Target, 50S ribosomal protein L7ae from Eubacteriales: MIYWQNKWREIVFNKIYGFLGLAAKAGQVVSGDDTCERAIRSGKAKLVIVAEDATDNTKKKFNNICMHKKVDIVFYGKKELLGKYIGKDVRSVLTITNEGFAARLRELTQSSRVENGGE

Starting minibinder: NRAFRATVDALLRFAAGDPELAALPLRLRRAARRRDRREQYRVLSYLRDEVPEPEVRIVGAFLIEMLEAQ

A model of the two together, with the target as the first chain:
């Protein structure tokens, strides 16, 4: 059995959360409502991720800010898992501040969004 | 640099239990501890250009930028 295939399966299952963790360790993720809003308004935000189970008010707020500031936004994951994988408490909103990390996360969450696009 | 070292340690965690996957992050950590910039560039360039995993390539490119900013 090829051990690379087993590692690849682990990466695919946790790929988005695992890569979020790497981006956070690299110092390229900020989190929390006020911090993310400041990152968007200051031009540092490259991608905003809002938990699927965030409140409607939170989703609306960040959708509106990101539309106005022309910052990419995706809705992905559960707030408990987002927080866990970046080494924090529960987090409804994350912001990626590096374009390389953001571009890949955009691709990964786009694939997930297509699967859920029937909603 | 703390973010640099933390990122290398996170790559090692990804590779835990797999000597082939872990070889480059370990080599990189050793080079960083010795302040061996040539060796750091050698390993990071390989991570950026040759490793098939896109996530590792992105981390390699990011770490090269951090190294060059020093």
């Amino acid at each position: 059995m090829i051990y690379w295939q087993n590692k690849w399966r682990e990466i695919v299952f946790n790929k988005i959360y695992g890569f979020l963790g790497l981006a956070a360790k690299a110092g390229q993720v900020v989190s929390g409502d006020d911090t993310c809003e400041r990152a968007i308004r200051s031009g540092k935000a490259k991608l905003v991720i809002v938990a699927e189970d965030a409140t409607d008010n939170t989703k609306k707020k960040f959708n509106n800010i990101c539309m106005h500031k022309k910052v990419d936004i995706v809705f992905y994951g559960k707030k408990e898992l987002l927080g866990k994988y970046i080494g924090k408490d529960v987090r409804s909103v994350l912001t990626i501040t590096n374009e390389g990390f953001a571009a890949r996360l955009r691709e990964l969450t786009q694939s997930s969004r297509v699967e859920n696009g029937g909603e | 640099n703390r973010a640099f070292r933390a990122t290398v340690d996170a790559l090692l965690r990804f590779a835990a239990g797999d000597p082939e996957l872990a070889a480059l992050p370990l080599r990189l950590r050793r080079a960083a501890r010795r302040r061996d910039r040539r060796e750091q560039y050698r390993v990071l360039s390989y991570l950026r250009d040759e490793v098939p995993e896109p996530e590792v390539r992105i981390v390699g490119a990011f770490l090269i930028e951090m190294l060059e900013a020093q």

All structures and outcomes described here were computed with a structural model and have not been verified by experiment.

## Round 1: A10R and F62Q

A10R changed the binder's helix 1 and F62Q its helix 4. The starting design could not be placed reliably on the target, so Ala10 and Phe62 had no known partners. Predicted affinity was lower, and the start remained the baseline. The variant's placement was also uncertain, and neither swap could be singled out.

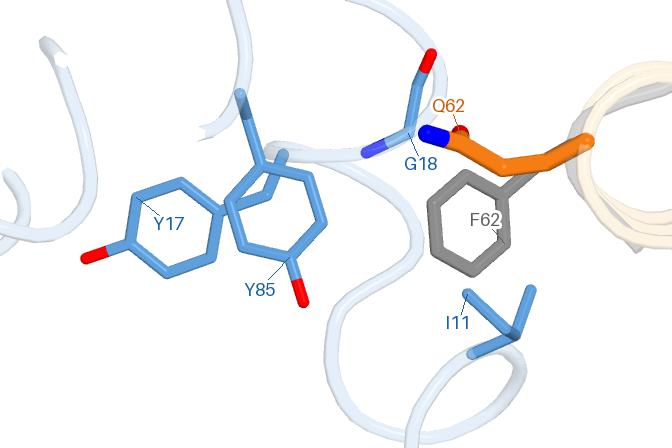
F62Q near target Ile11, Tyr17, Gly18 and Tyr85, with the old binder overlaid on the new pose (old side chain gray, new one orange, target residues blue). These views use one predicted model apiece and draw its polar contacts as dashes; the text counts only contacts that most of the models share.

## Round 2: L26A

L26A shortened a leucine in the binder's helix 2 whose contacts were likewise unknown. The swap was predicted to be damaging and was dropped. There was still no dependable binding geometry to explain why.

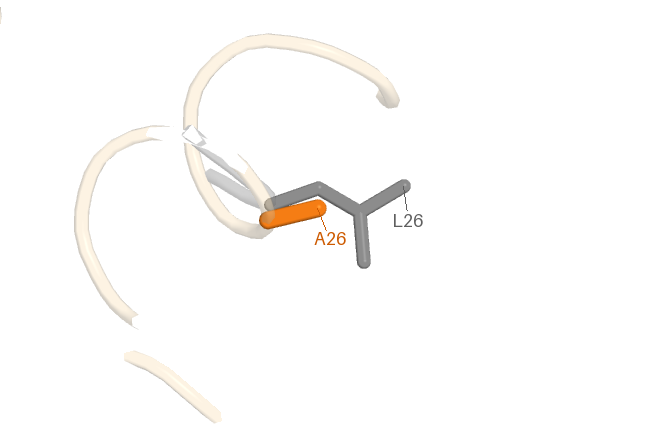
L26A, with the old binder overlaid on the new pose and no target residue close enough to draw.

## Round 3: P54Y and F62N

P54Y and F62N replaced two helix 4 residues, neither with assignable contacts. The pair lowered predicted affinity and was set aside. The binder's position stayed unresolved, leaving the cause open.

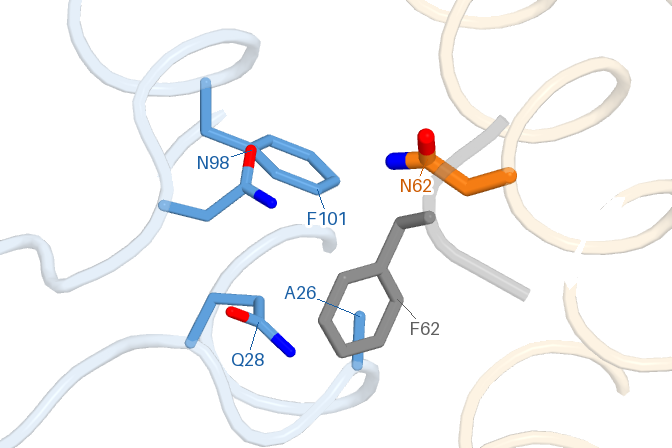
F62N beside target Ala26, Gln28, Asn98 and Phe101.

## Round 4: P25T

P25T replaced a helix 2 proline with no established target partners. Predicted affinity was much higher, and this variant became the baseline. The binder now took up a well-defined position, although its Thr25 made no consistent target contact. Proline lacks the backbone NH used in helical hydrogen bonding, so removing it may have steadied the fold that presents helices 1 and 4.

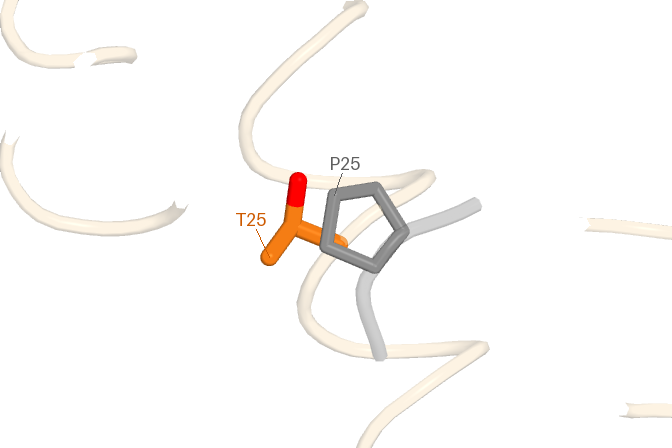
P25T, with no target residue near enough to show.

## Round 5: G17K and V59I

G17K altered a loop glycine with no regular target contact, while V59I enlarged a helix 4 valine resting against target Leu22 and Phe101. Together they were predicted to be very damaging, and neither was kept. The binder could no longer be placed reliably. Isoleucine may have crowded a snug hydrophobic site, or the loop may have needed glycine's flexibility.

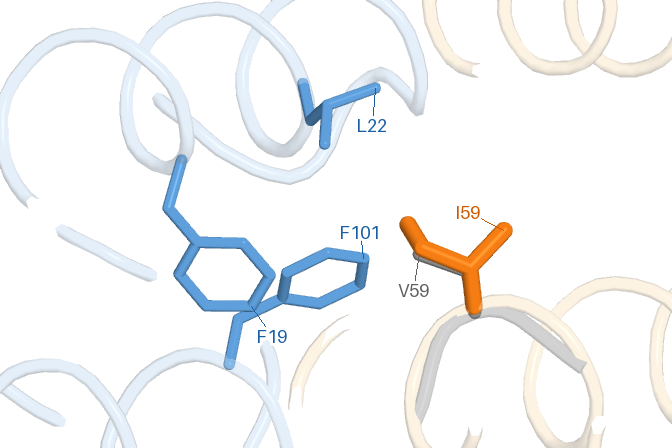
V59I among target Phe19, Leu22 and Phe101.

## Round 6: P52D and E55D

P52D changed a loop proline with no lasting target contact. E55D shortened a helix 4 glutamate that lay against target Phe19 and formed a salt bridge with target Arg104. Predicted affinity fell sharply, so the baseline stood. No clear binding mode remained. Aspartate keeps the charge but may have lacked the reach, and losing the proline could also have loosened the loop.

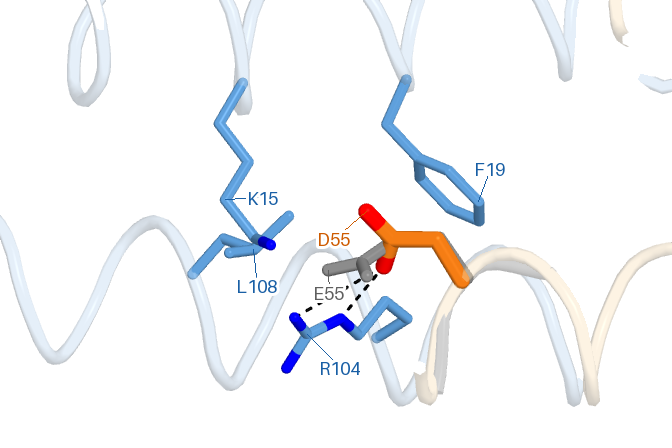
E55D with target Lys15, Phe19, Arg104 and Leu108.

## Round 7: V59G and F62D

V59G removed the side chain touching target Leu22 and Phe101, and F62D replaced a ring lying against target Ala26, Gln28 and Phe101. The variant had much lower predicted affinity and was discarded. Its placement was uncertain. Plausible causes were lost hydrophobic packing, a helix weakened by glycine, and a charge beside the target's Phe101.

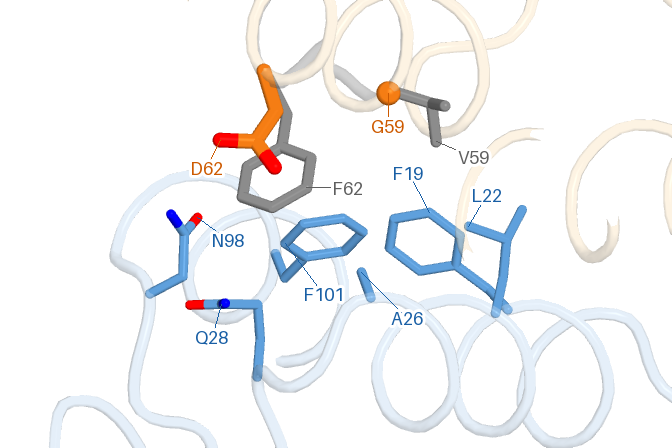
V59G and F62D overlaid on the earlier design's pose, with target Phe19, Leu22, Ala26, Gln28, Asn98 and Phe101.

## Round 8: E68R

E68R reversed a charge near the end of helix 4, where the binder's Glu68 had no persistent target partner. It was predicted to be strongly advantageous and joined P25T in the baseline. Arg68 had no such partner either, so contacts did not explain the gain. A change in overall charge or helix stability may have contributed.

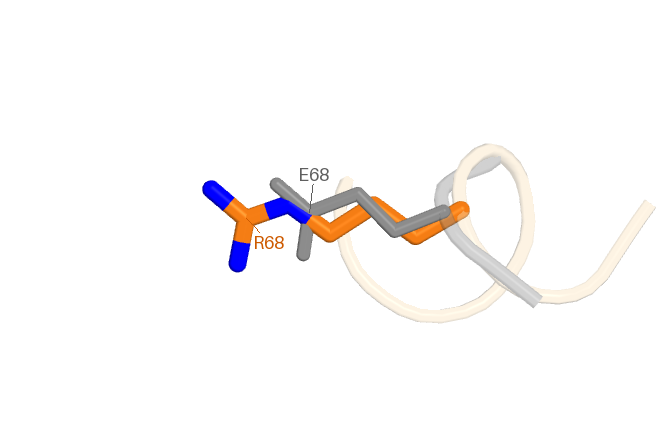
E68R, with no target residue within drawing distance.

## Round 9: L26A

L26A was tried on the updated baseline, where the binder's Leu26 did not steadily engage the target. Predicted affinity was about the same, and leucine stayed. Ala26 also lacked regular contacts. The contrast with round 2 suggested that this swap's cost depended on the rest of the binder.

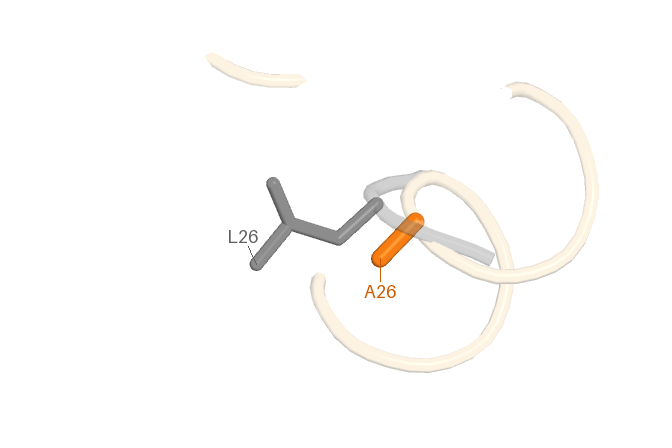
L26A, with no target residue close enough to appear.

## Round 10: A10F

A10F put a large ring in helix 1, where alanine had sat against target Leu22 and Lys25. The prediction was for much lower affinity, so alanine was retained. Phe10 kept both neighbors and reached target Gly21, and binder Thr7 gained a hydrogen bond to the backbone of target Ala26. However, binder Phe14 lost touch with target Phe19. The bulk probably shifted helix 1, costing more than the added contacts supplied.

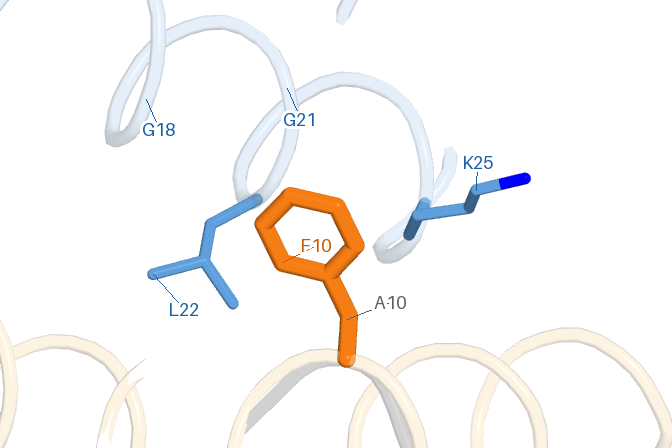
A10F with target Gly18, Gly21, Leu22 and Lys25, the old binder overlaid on the new pose.

## Round 11: A3R

A3R lengthened a helix 1 residue that had only grazed target Lys25. Predicted affinity was higher, and the swap was carried forward. Arg3 hydrogen-bonded to the backbone of target Lys25 and lay along target Ala26 and Gly27. Its length likely let it use a surface that alanine could not reach.

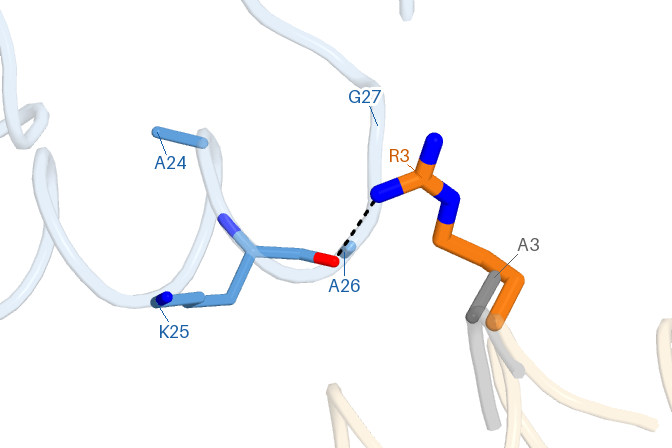
A3R beside target Ala24, Lys25, Ala26 and Gly27.

## Round 12: A15V and E65K

A15V in helix 1 and E65K in helix 4 changed residues without sustained target contacts. The combination was predicted to be advantageous, and both entered the baseline. Neither new side chain formed a regular contact that would explain this. E65K resembled the charge reversal in round 8, but its effect could not be separated from that of A15V.

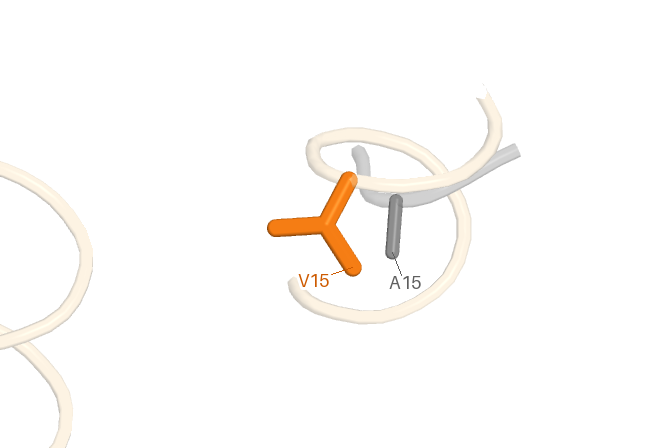
A15V, with no target residue near enough to draw.

## Round 13: F62L

F62L exchanged the ring touching target Ala26, Gln28 and Phe101 for a smaller hydrophobic group. It was predicted to be tolerated, with no real gain, and the baseline was unchanged. Leu62 still met target Gln28 and Phe101, suggesting that the aromatic ring and its contact with target Ala26 were dispensable.

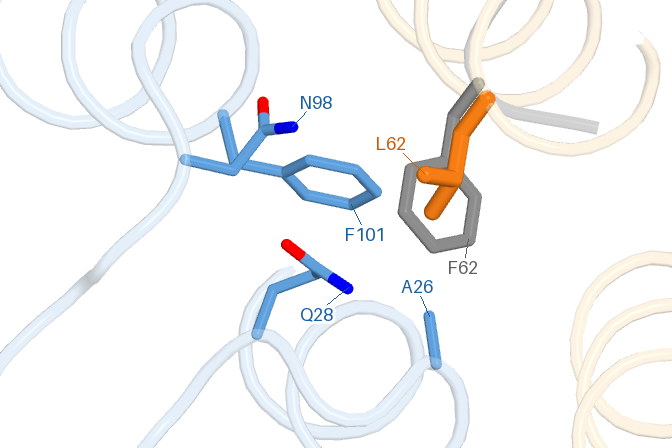
F62L with target Ala26, Gln28, Asn98 and Phe101.

## Round 14: L11Q

L11Q introduced a polar side chain where a helix 1 leucine leaned on target Leu22. Predicted affinity hardly moved, and the swap was not adopted. Gln11 only brushed that residue, so the original contact probably contributed little.

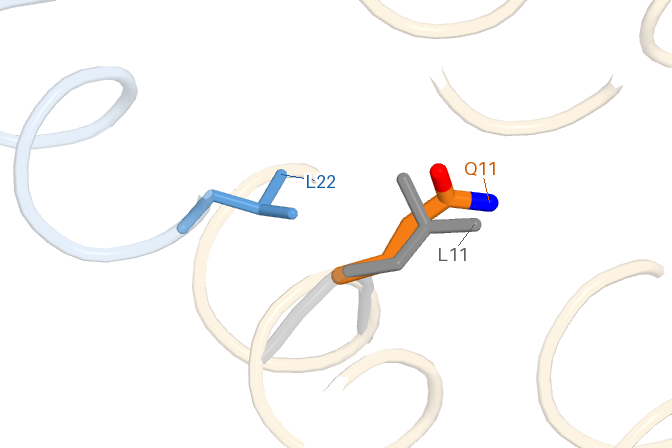
L11Q next to target Leu22.

## Round 15: F62S

F62S put a small polar residue in place of the ring that met target Ala26, Gln28 and Phe101. With predicted affinity essentially level, the baseline kept Phe62. Ser62 touched only target Phe101, but binder Met66 reached target Ala26 and binder Thr7 hydrogen-bonded to the backbone of target Lys25. Binder Arg13 also no longer sat near that lysine's like charge. These adjustments may have offset the missing ring.

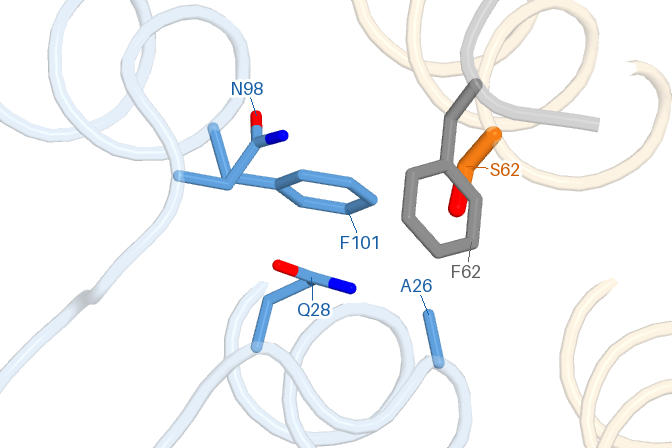
F62S facing target Ala26, Gln28, Asn98 and Phe101.

## Round 16: R3Q

R3Q replaced the arginine that bonded to the backbone of target Lys25 and touched target Ala26 and Gly27. The swap was predicted to be neutral, and arginine stayed. Gln3 retained only the contact with target Ala26, while binder Leu11 lost its contact with target Leu22. The benefit in round 11 may therefore have owed more to reach than to charge or the hydrogen bond.

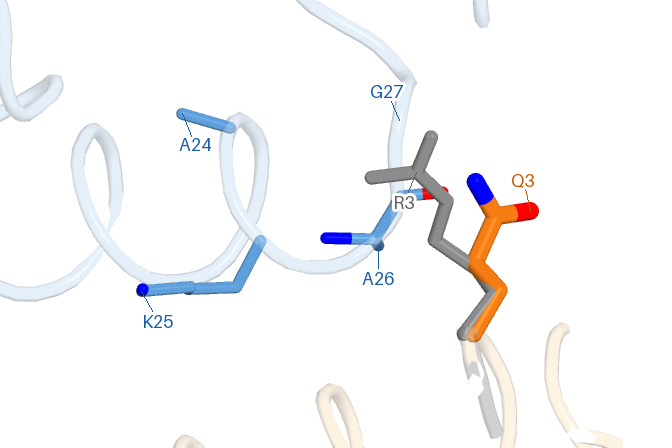
R3Q alongside target Ala24, Lys25, Ala26 and Gly27.

## Round 17: E55R

E55R reversed the charge of the binder's Glu55, which lay against target Phe19 and by now formed salt bridges with target Lys15 and Arg104. Predicted affinity was far lower, and the swap was rejected. Arg55 touched all three and hydrogen-bonded to the backbone of target Lys15, while binder Phe14 lost contact with that lysine. Turning attraction into repulsion likely outweighed the new bond.

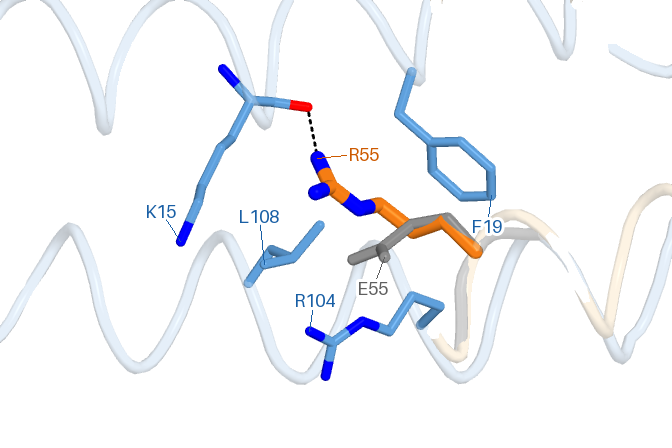
E55R among target Lys15, Phe19, Arg104 and Leu108.

## Round 18: E55L and F62H

E55L removed the acid paired with target Lys15 and Arg104, and F62H changed the ring against target Ala26, Gln28 and Phe101. This was predicted to be severely damaging, and the baseline held. Leu55 touched target Phe19, Arg104 and Leu108, while His62 hydrogen-bonded to target Gln28 and still met target Phe101. Binder Thr7 gained a bond to the backbone of target Lys25, and binder Phe14 parted from target Lys15. Since position 62 had accepted other swaps, the lost salt bridges were the likelier cause, though neither swap was tested alone.

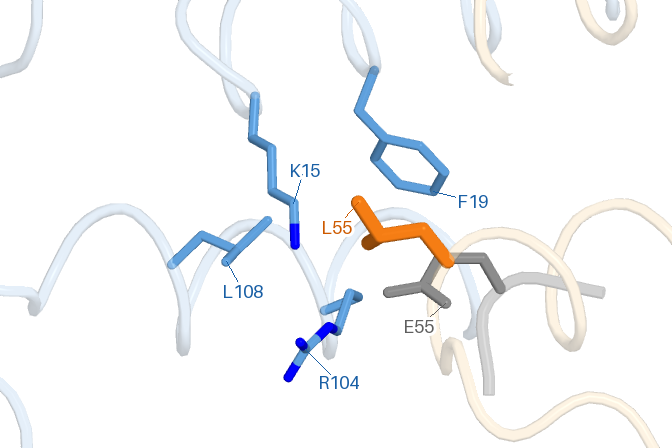
E55L with target Lys15, Phe19, Arg104 and Leu108.

## Round 19: L11Y and V59S

L11Y enlarged a residue touching target Leu22, and V59S replaced the valine seated on target Leu22 and Phe101. Predicted affinity dropped steeply, and neither was kept. Tyr11 preserved its contact, but Ser59 only skimmed target Phe19, Leu22 and Phe101. Elsewhere, binder Phe62 reached target Asn98, binder Thr7 bonded to the backbone of target Lys25, and binder Arg13 left that lysine's vicinity. Weaker hydrophobic packing at position 59 probably dominated, although the tyrosine may have contributed.

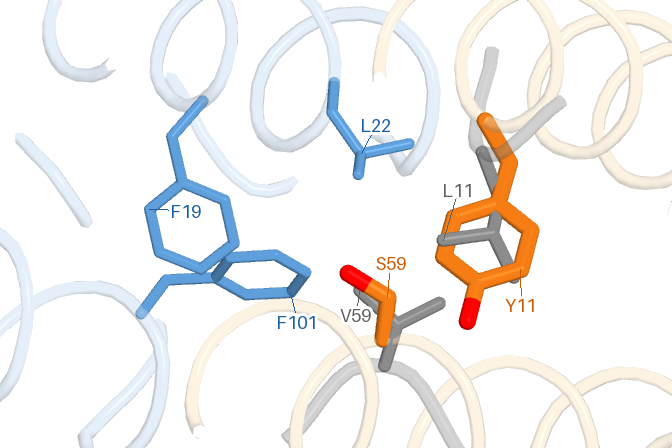
V59S and L11Y near target Phe19, Leu22 and Phe101.

## The best design and what the target favored

The round 12 design, carrying A3R, A15V, P25T, E65K and E68R, ranked best, with much higher predicted affinity than the start.

Final sequence: NRRFRATVDALLRFVAGDPELAALTLRLRRAARRRDRREQYRVLSYLRDEVPEPEVRIVGAFLIKMLRAQ

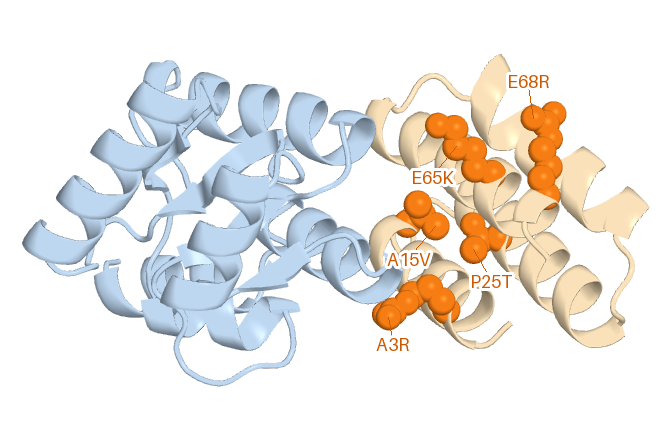
The final complex, with the target pale blue, the binder pale orange and side chains that differ from the start as orange spheres.

The predictions favored a binder whose helices 1 and 4 covered the target's hydrophobic Phe19, Leu22 and Phe101 and offered an acid to its Lys15 and Arg104. The clearest preferences were glutamate at binder position 55, for the salt bridges, and a small residue such as alanine at 10. Valine appeared best suited to 59, although its replacements were only tried in pairs. Binder Phe14 spread across the target's surface from Phe13 to Leu22, and binder Ile58 met target Phe19, Gly100, Phe101 and Arg104, but neither was varied.

At binder position 3, a side chain long enough to reach target Ala26 was favored, with arginine and glutamine faring alike. Positions 11 and 62 accepted polar residues in single swaps. Away from the contacts, the predictions preferred threonine to proline at 25, arginine to glutamate at 68, and Val15 together with Lys65.

The changes to avoid, by these predictions, were bulk at binder position 10, positive charge at 55 and proline at 25. The paired swaps also argued, less directly, against shortening or neutralizing Glu55 and against replacing Val59 with a smaller, polar or larger residue.